The target is an alkaline-shock protein from Chloroflexia. Its binding site is formed mainly by two helical segments and a loop near the N-terminus, and combines aliphatic side chains with polar and charged ones.

Target sequence: MTQAAGSVSVAPHVLNNLIALAVREVPGIARLGTSPRARSRLRGDGIALAIGADGVNADCYLVALPDTNLVDLGIAVQATVAAVIRELAGMVVREVNVYIQDVEAANA

The starting design is a helical minibinder of 85 residues: MSAEERRREIEEILREAQEIARRAAEEARRRAGGDGSIEEETAMSIIDQLIYIALLKRALSDPSSFDEDTLDAVVRLARAKFGIQ

The predicted pose of the binder on its target:
């Protein structure tokens, strides 16, 4: 991951943490969800990364807040994750998949 | 580096980053023309800046969410993105 001056490289667990932190800041997120492939332990509960020579695949599992436009949420999360991978890690994005596992119940 | 020094460092970076992002947003609105739409490339650039700003804000409000390696990465990446010494 060597690059020109001003570029940065990050360890895989840091990339996972940065993605998880950034996704939590997207409006409409209640919390991260859980990957159904529990054996994937790159760090983080709702973000599964597959880092290869050709780039990064990211699967993101999340729970949405009530009254959230889920299509808009999915697009915003995809863009956020892709941006973190490209801008912060300097890696190629191969695929970003977003899975909204649940919507939190509304309260009074 | 002490926790106080790191906090002050993040506050300074955040202040500069927010000003840069504000100017970029103003410029984008000025260039949007009469229909008010913002070009995709400009919108993506603004989203990138907002991601850094969100991470810096979270580091100040909830530092326990960051392990040291992650916090170091946020600071290094933000300085590089915004051209901050």
């Amino acid at each position: 991951m060597t690059q020109a001056a001003g570029s940065v490289s990050v360890a895989p667990h840091v990339l996972n943490n940065l993605i998880a932190l950034a996704v939590r800041e997207v409006p409409g997120i209640a919390r991260l969800g859980t990957s159904p492939r529990a054996r994937s332990r790159l760090r983080g509960d709702g973000i599964a990364l597959a880092i290869g020579a050709d780039g990064v695949n990211a699967d993101c599992y999340l729970v949405a807040l009530p009254d959230t436009n889920l299509v808009d949420l999915g697009i915003a999360v995809q863009a956020t994750v892709a941006a973190v991978i490209r801008e912060l890690a300097g890696m190629v994005v191969r695929e970003v998949n977003v899975y909204i596992q649940d919507v939190e119940a509304a309260n009074a | 580096m002490s926790a106080e020094e790191r906090r002050r460092e993040i506050e300074e970076i955040l202040r500069e980053a927010q000003e840069i992002a504000r100017r970029a947003a103003e410029e984008a609105r000025r260039r949007a023309g009469g229909d008010g739409s913002i070009e995709e490339e400009t919108a993506m650039s603004i989203i990138d800046q907002l991601i850094y700003i969100a991470l810096l804000k979270r580091a100040l409000s909830d530092p326990s969410s960051f392990d040291e390696d992650t916090l170091d990465a946020v600071v290094r990446l933000a300085r590089a993105k915004f051209g901050i010494q």

Every structure and every effect on binding described here is computed rather than measured. Each step makes one substitution in the reference, the best design so far, which changes only when a variant ranks above it. The starting binder meets the target through its second and third helices and the loop between them.

If T70S is made in this binder, predicted binding to the target stays about the same. Thr70, on binder helix 3, hydrogen bonds to target Asn17 and rests against both Asn17 and Leu18. Serine keeps the hydroxyl and its interactions with Asn17 but gives up Leu18, which binder Val74 now touches. Binder Asp67 loses its own hydrogen bond to Asn17. The threonine methyl group seems dispensable, but with no gain Thr70 stays.

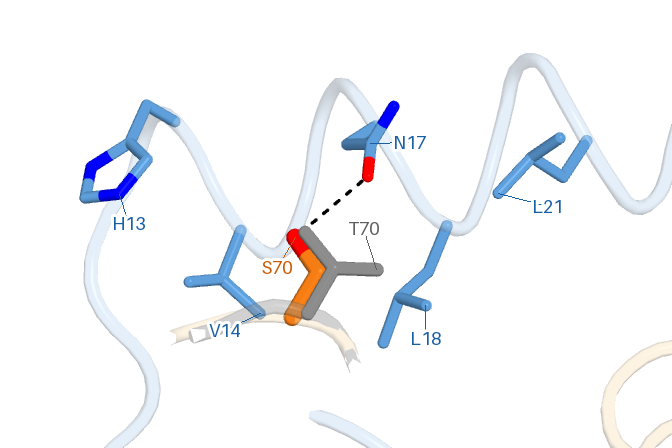
T70S near target Asn17 and Leu18, with the old side chain in gray, the new one in orange and target residues in blue. Here and below, any dashes link polar atoms that lie close in one sampled model; some don't hold up in repeat predictions, and the text doesn't count them.

With R58Y, the predicted affinity of the binder for the target falls. Arg58, on binder helix 2, forms a salt bridge with target Glu25, whereas the tyrosine cannot be placed reliably. A neutral ring has no charge to offer the carboxylate, which is a likely reason for the loss.

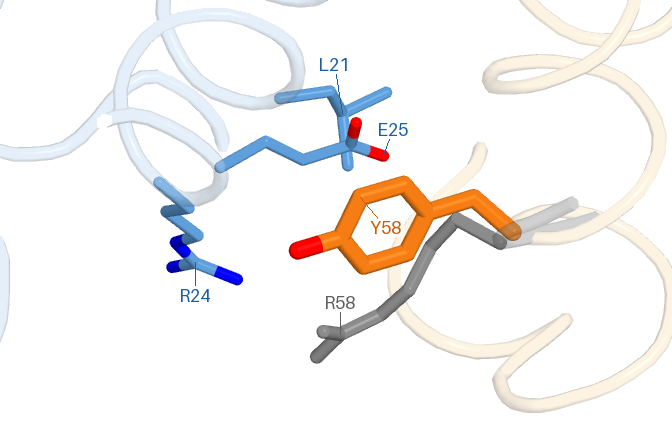
R58Y beside target Leu21, Arg24 and Glu25.

R76Y appears to impair modelled binding. Arg76, on binder helix 3, donates a hydrogen bond to the backbone of target Ser9, and the position of its replacement is uncertain. A rigid aromatic ring may fit against this target loop less well than a flexible polar chain does.

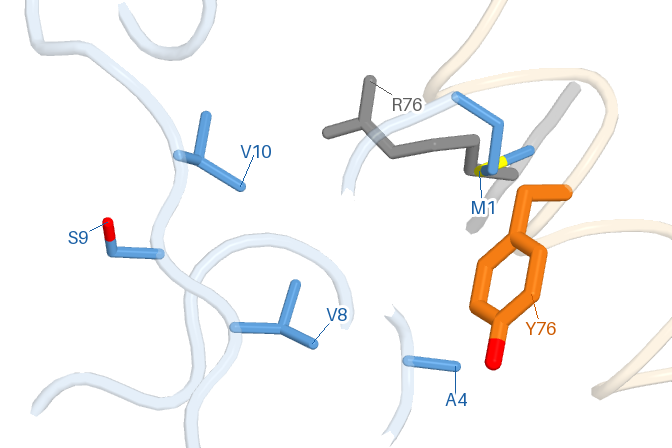
R76Y beside target Val8, Ser9 and Val10.

Against the reference, Y52F is predicted to be equivalent. Tyr52, on binder helix 2, lies against target Leu88, while phenylalanine leans on Glu87 instead. Binder Met44 gains contact with target Ala79, but binder Asp48 no longer packs against Glu87, and target Asn17 loses its hydrogen bond to binder Asp67 and its packing with Thr70. Removing the hydroxyl redistributes contacts without benefit, so the starting design remains the reference.

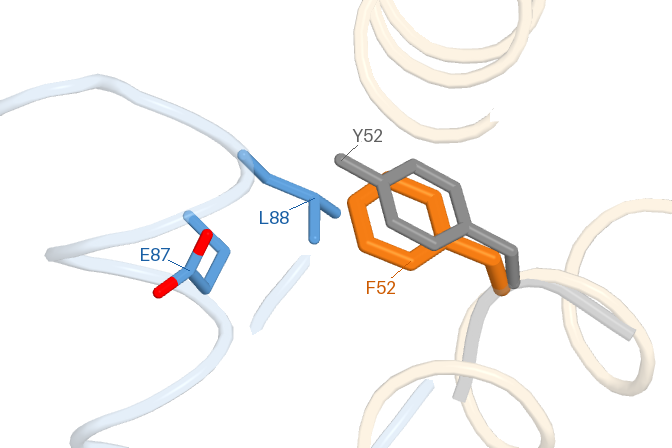
Y52F next to target Glu87 and Leu88.

If D69E is made, predicted binding goes up. Asp69, on binder helix 3, hydrogen bonds to target His13. Glutamate preserves that bond and also reaches target Val14, suggesting that its extra methylene adds nonpolar contact while the carboxylate keeps its partner. Elsewhere, binder Asp48 gains a salt bridge with target Arg86, which may contribute. D69E is carried forward.

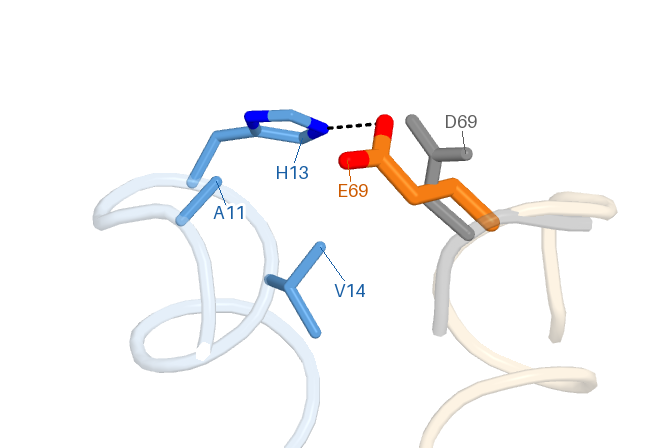
D69E beside target Ala11, His13 and Val14.

With D48A, the computed affinity rises sharply. Asp48, on binder helix 2, pairs with target Arg86 but also presses against target Glu87, bringing like charges together. Alanine keeps the contact with Glu87 and carries no charge. Relief of the repulsion probably outweighs the lost salt bridge, and alanine also suits a helix better than aspartate does. Nearby, binder Met44 gains packing on target Ala83 and Glu87, while binder Tyr52, Leu55 and Leu77 lose contact with target Glu87, Ala22 and Leu88, respectively. D48A joins D69E in the reference.

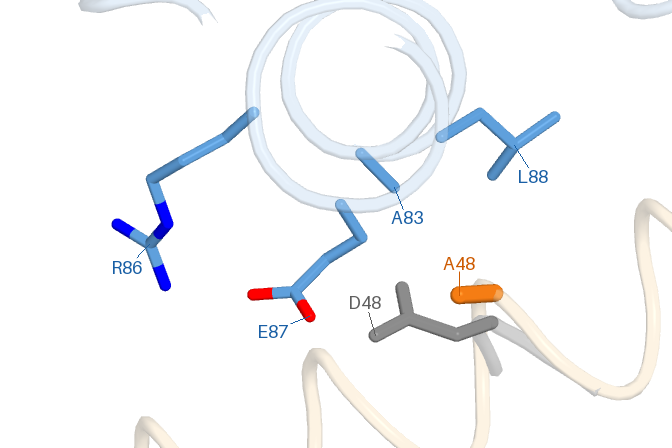
D48A among target Ala83, Arg86, Glu87 and Leu88.

Y52F, made in this new background, appears to have no effect on predicted binding. This time both rings sit against target Leu88, and binder Lys81 regains a salt bridge with target Glu87 that is also seen in the starting design. The hydroxyl again seems to matter little, and the substitution is not kept.

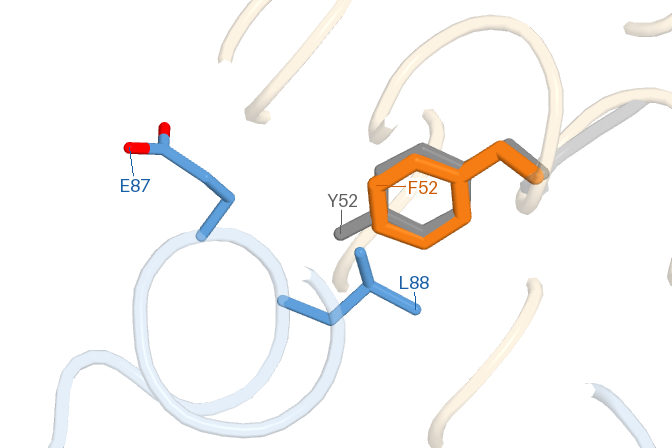
Y52F with target Glu87 and Leu88.

Compared with the reference, I51A is predicted to bind far more weakly. Ile51, on binder helix 2, packs against target Thr80 and Val84, whereas alanine only grazes Val84. Target Glu87 also loses contact with binder Met44, although it gains the salt bridge with binder Lys81. The size of the drop suggests that the isoleucine fills an important hydrophobic space that a methyl group leaves largely empty.

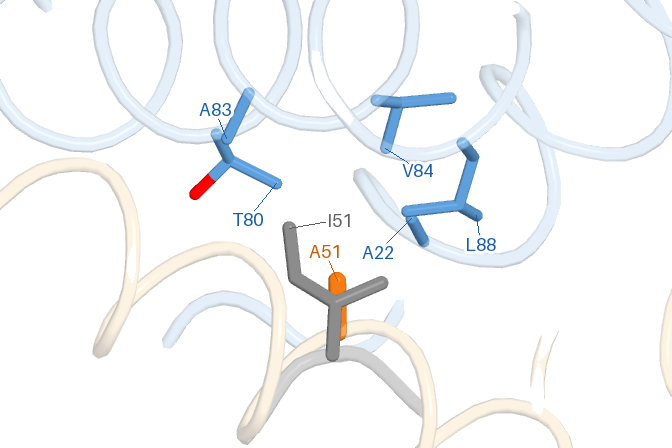
I51A facing target Thr80, Ala83 and Val84.

If I51L is made, modelled binding goes down. Leucine matches isoleucine in size and is similarly nonpolar, yet it contacts target Ala83 in place of Thr80 and Val84. Shape therefore seems to matter as well as bulk: branching one carbon farther from the backbone may direct the side chain to a less useful part of the target helix.

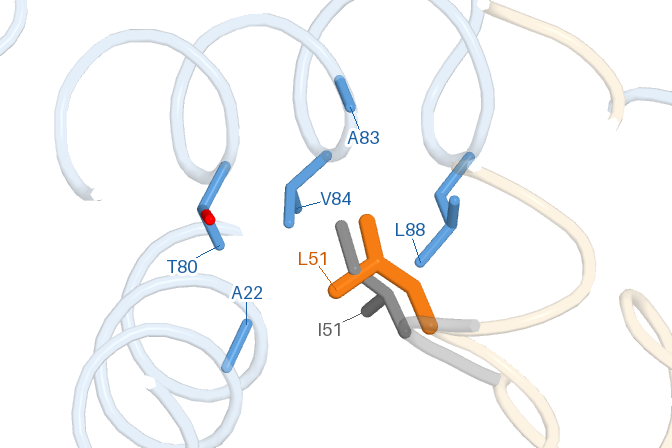
I51L facing target Thr80, Ala83 and Val84.

With E40W, the expected affinity stays about where it is. Glu40, on binder helix 2, forms a salt bridge with target Arg86, which tryptophan merely brushes. The ion pair apparently contributes little, and the large ring finds almost nothing to cover. Glu40 is retained.

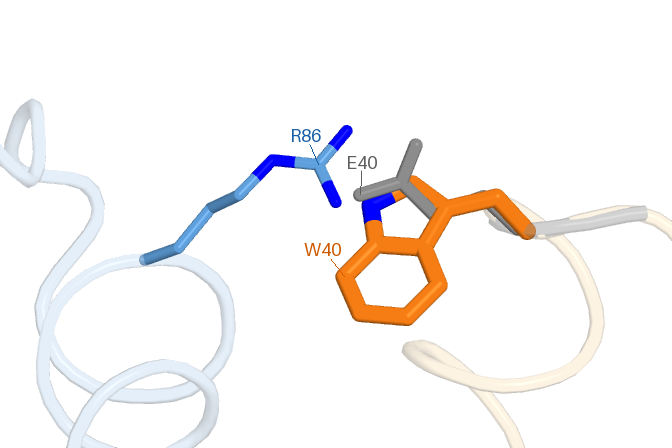
E40W beside target Arg86.

I51N appears to impair predicted binding severely. Isoleucine rests on target Thr80 and Val84, but no dependable placement emerges for asparagine. Burying an amide against this largely nonpolar patch would probably cost hydrogen bonds to water without replacing them. Taken with alanine and leucine, the result points to a need for both hydrophobicity and fit at binder position 51.

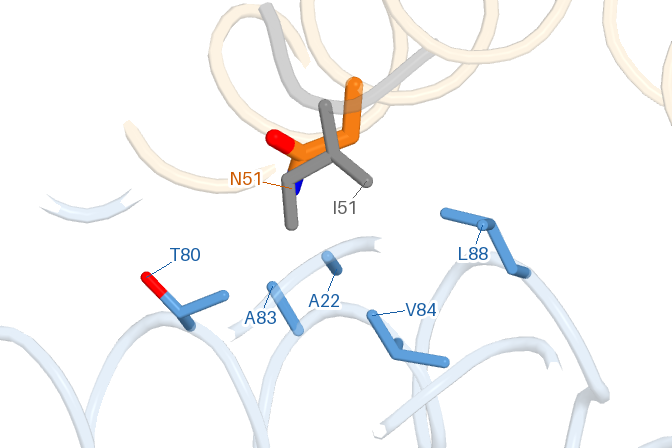
I51N facing target Thr80, Ala83 and Val84.

Relative to the reference, Y52L is predicted to bind more strongly. Leucine contacts target Leu88 just as tyrosine does, so the visible differences lie elsewhere. Binder Ala48 and Leu77 now also touch Leu88 and binder Arg76 settles against target Val8, while binder Asp67 loses its hydrogen bond to target Asn17. Since phenylalanine brings no gain, a plausible reading is that the smaller aliphatic chain lets its neighbours close around Leu88 in a way that neither ring allows. Y52L enters the reference.

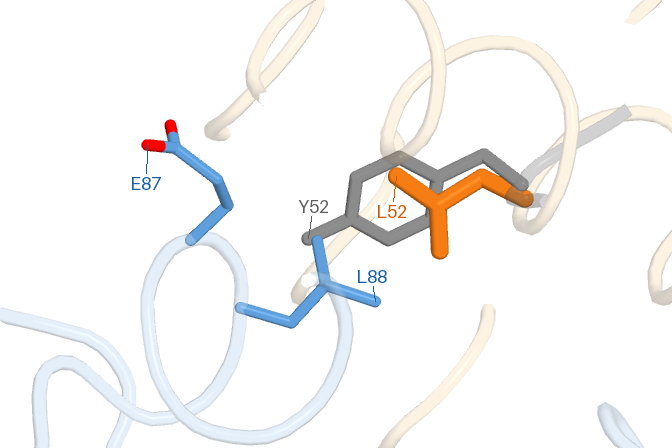
Y52L next to target Glu87 and Leu88.

If K81N is made, computed binding holds steady. Lys81, on binder helix 3, forms a salt bridge with target Glu87, while the shorter, neutral asparagine makes only marginal contact with target Leu88. This bridge comes and goes among the variants and seems to add little, as is common for ion pairs open to solvent. Lys81 stays.

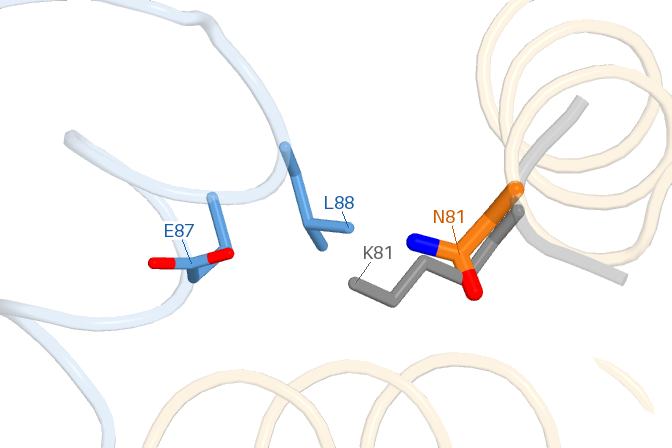
K81N near target Glu87 and Leu88.

With R76Q, the predicted affinity is essentially unchanged. In the current reference, binder Arg76 lies along target Val8, and glutamine does the same. The positive charge thus seems unnecessary here, and a flexible chain may be enough. That would fit the poorer result with tyrosine, although the two substitutions are made in different backgrounds. Arg76 is retained.

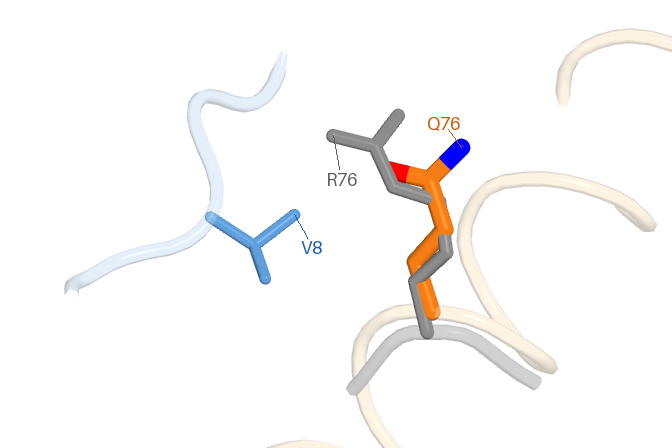
R76Q beside target Val8.

M44F appears to leave modelled binding unchanged. Met44, on binder helix 2, spreads across target Ala82, Ala83, Arg86 and Glu87, and phenylalanine covers the same residues. This surface seems to accept a ring as readily as a flexible chain, and the reference stands.

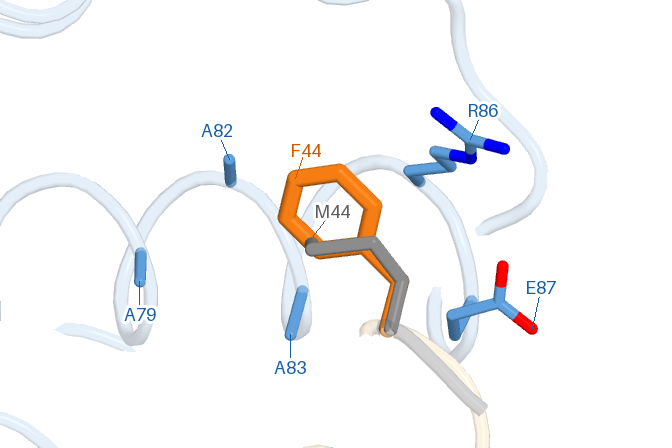
M44F against target Ala82, Ala83, Arg86 and Glu87.

Against the reference, M44I is predicted to be equivalent. Of the target residues that methionine touches, isoleucine keeps only Ala83. The contacts do not explain why this smaller footprint costs nothing. The substitution is not carried forward.

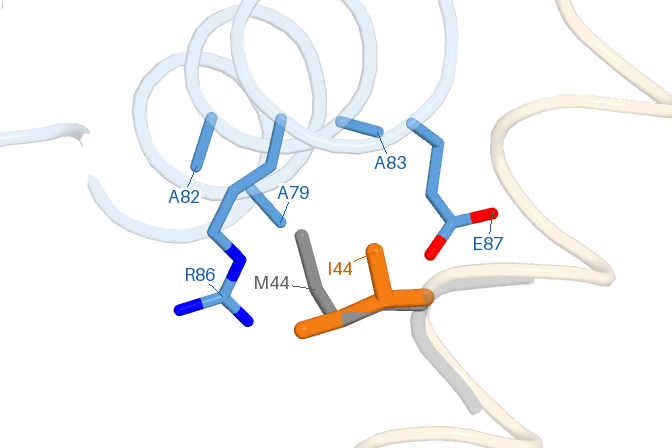
M44I against target Ala82, Ala83, Arg86 and Glu87.

The best design overall combines D48A, Y52L and D69E. It is predicted to bind far better than the starting design, and its interface is modelled with confidence.

Final sequence: MSAEERRREIEEILREAQEIARRAAEEARRRAGGDGSIEEETAMSIIAQLILIALLKRALSDPSSFDEETLDAVVRLARAKFGIQ

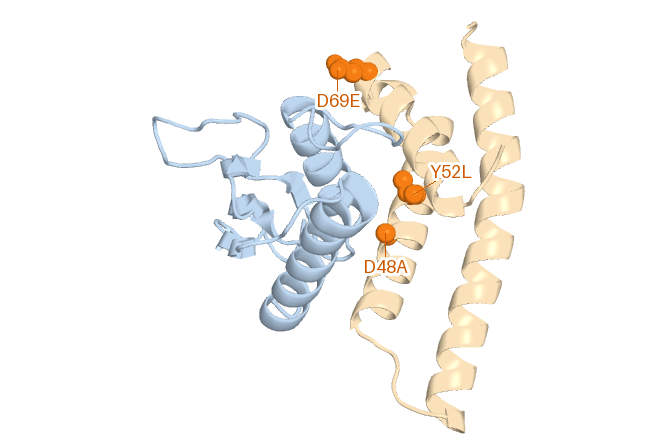
The final complex, with the target in pale blue, the binder in pale orange and the side chains changed by D48A, Y52L and D69E as orange spheres.

For this target, the predictions favor a closely fitted aliphatic face on binder helix 2. Isoleucine is preferred at position 51, against target Thr80 and Val84. Small, uncharged alanine suits position 48, beside target Glu87, and leucine suits position 52, where it joins binder Ala48 and Leu77 around target Leu88. Among polar residues, they favor arginine at binder position 58, paired with target Glu25, and glutamate at position 69, long enough to reach both target His13 and Val14.

Other binder positions are more tolerant. Threonine or serine at 70 supplies a hydroxyl to target Asn17, arginine or glutamine at 76 lies along target Val8, and methionine, phenylalanine or isoleucine serves at 44. The salt bridges from binder positions 40 and 81 each appear optional. The predictions disfavor a negative charge at 48, tyrosine at 58 or 76, and a differently branched or, above all, a small or polar side chain at 51.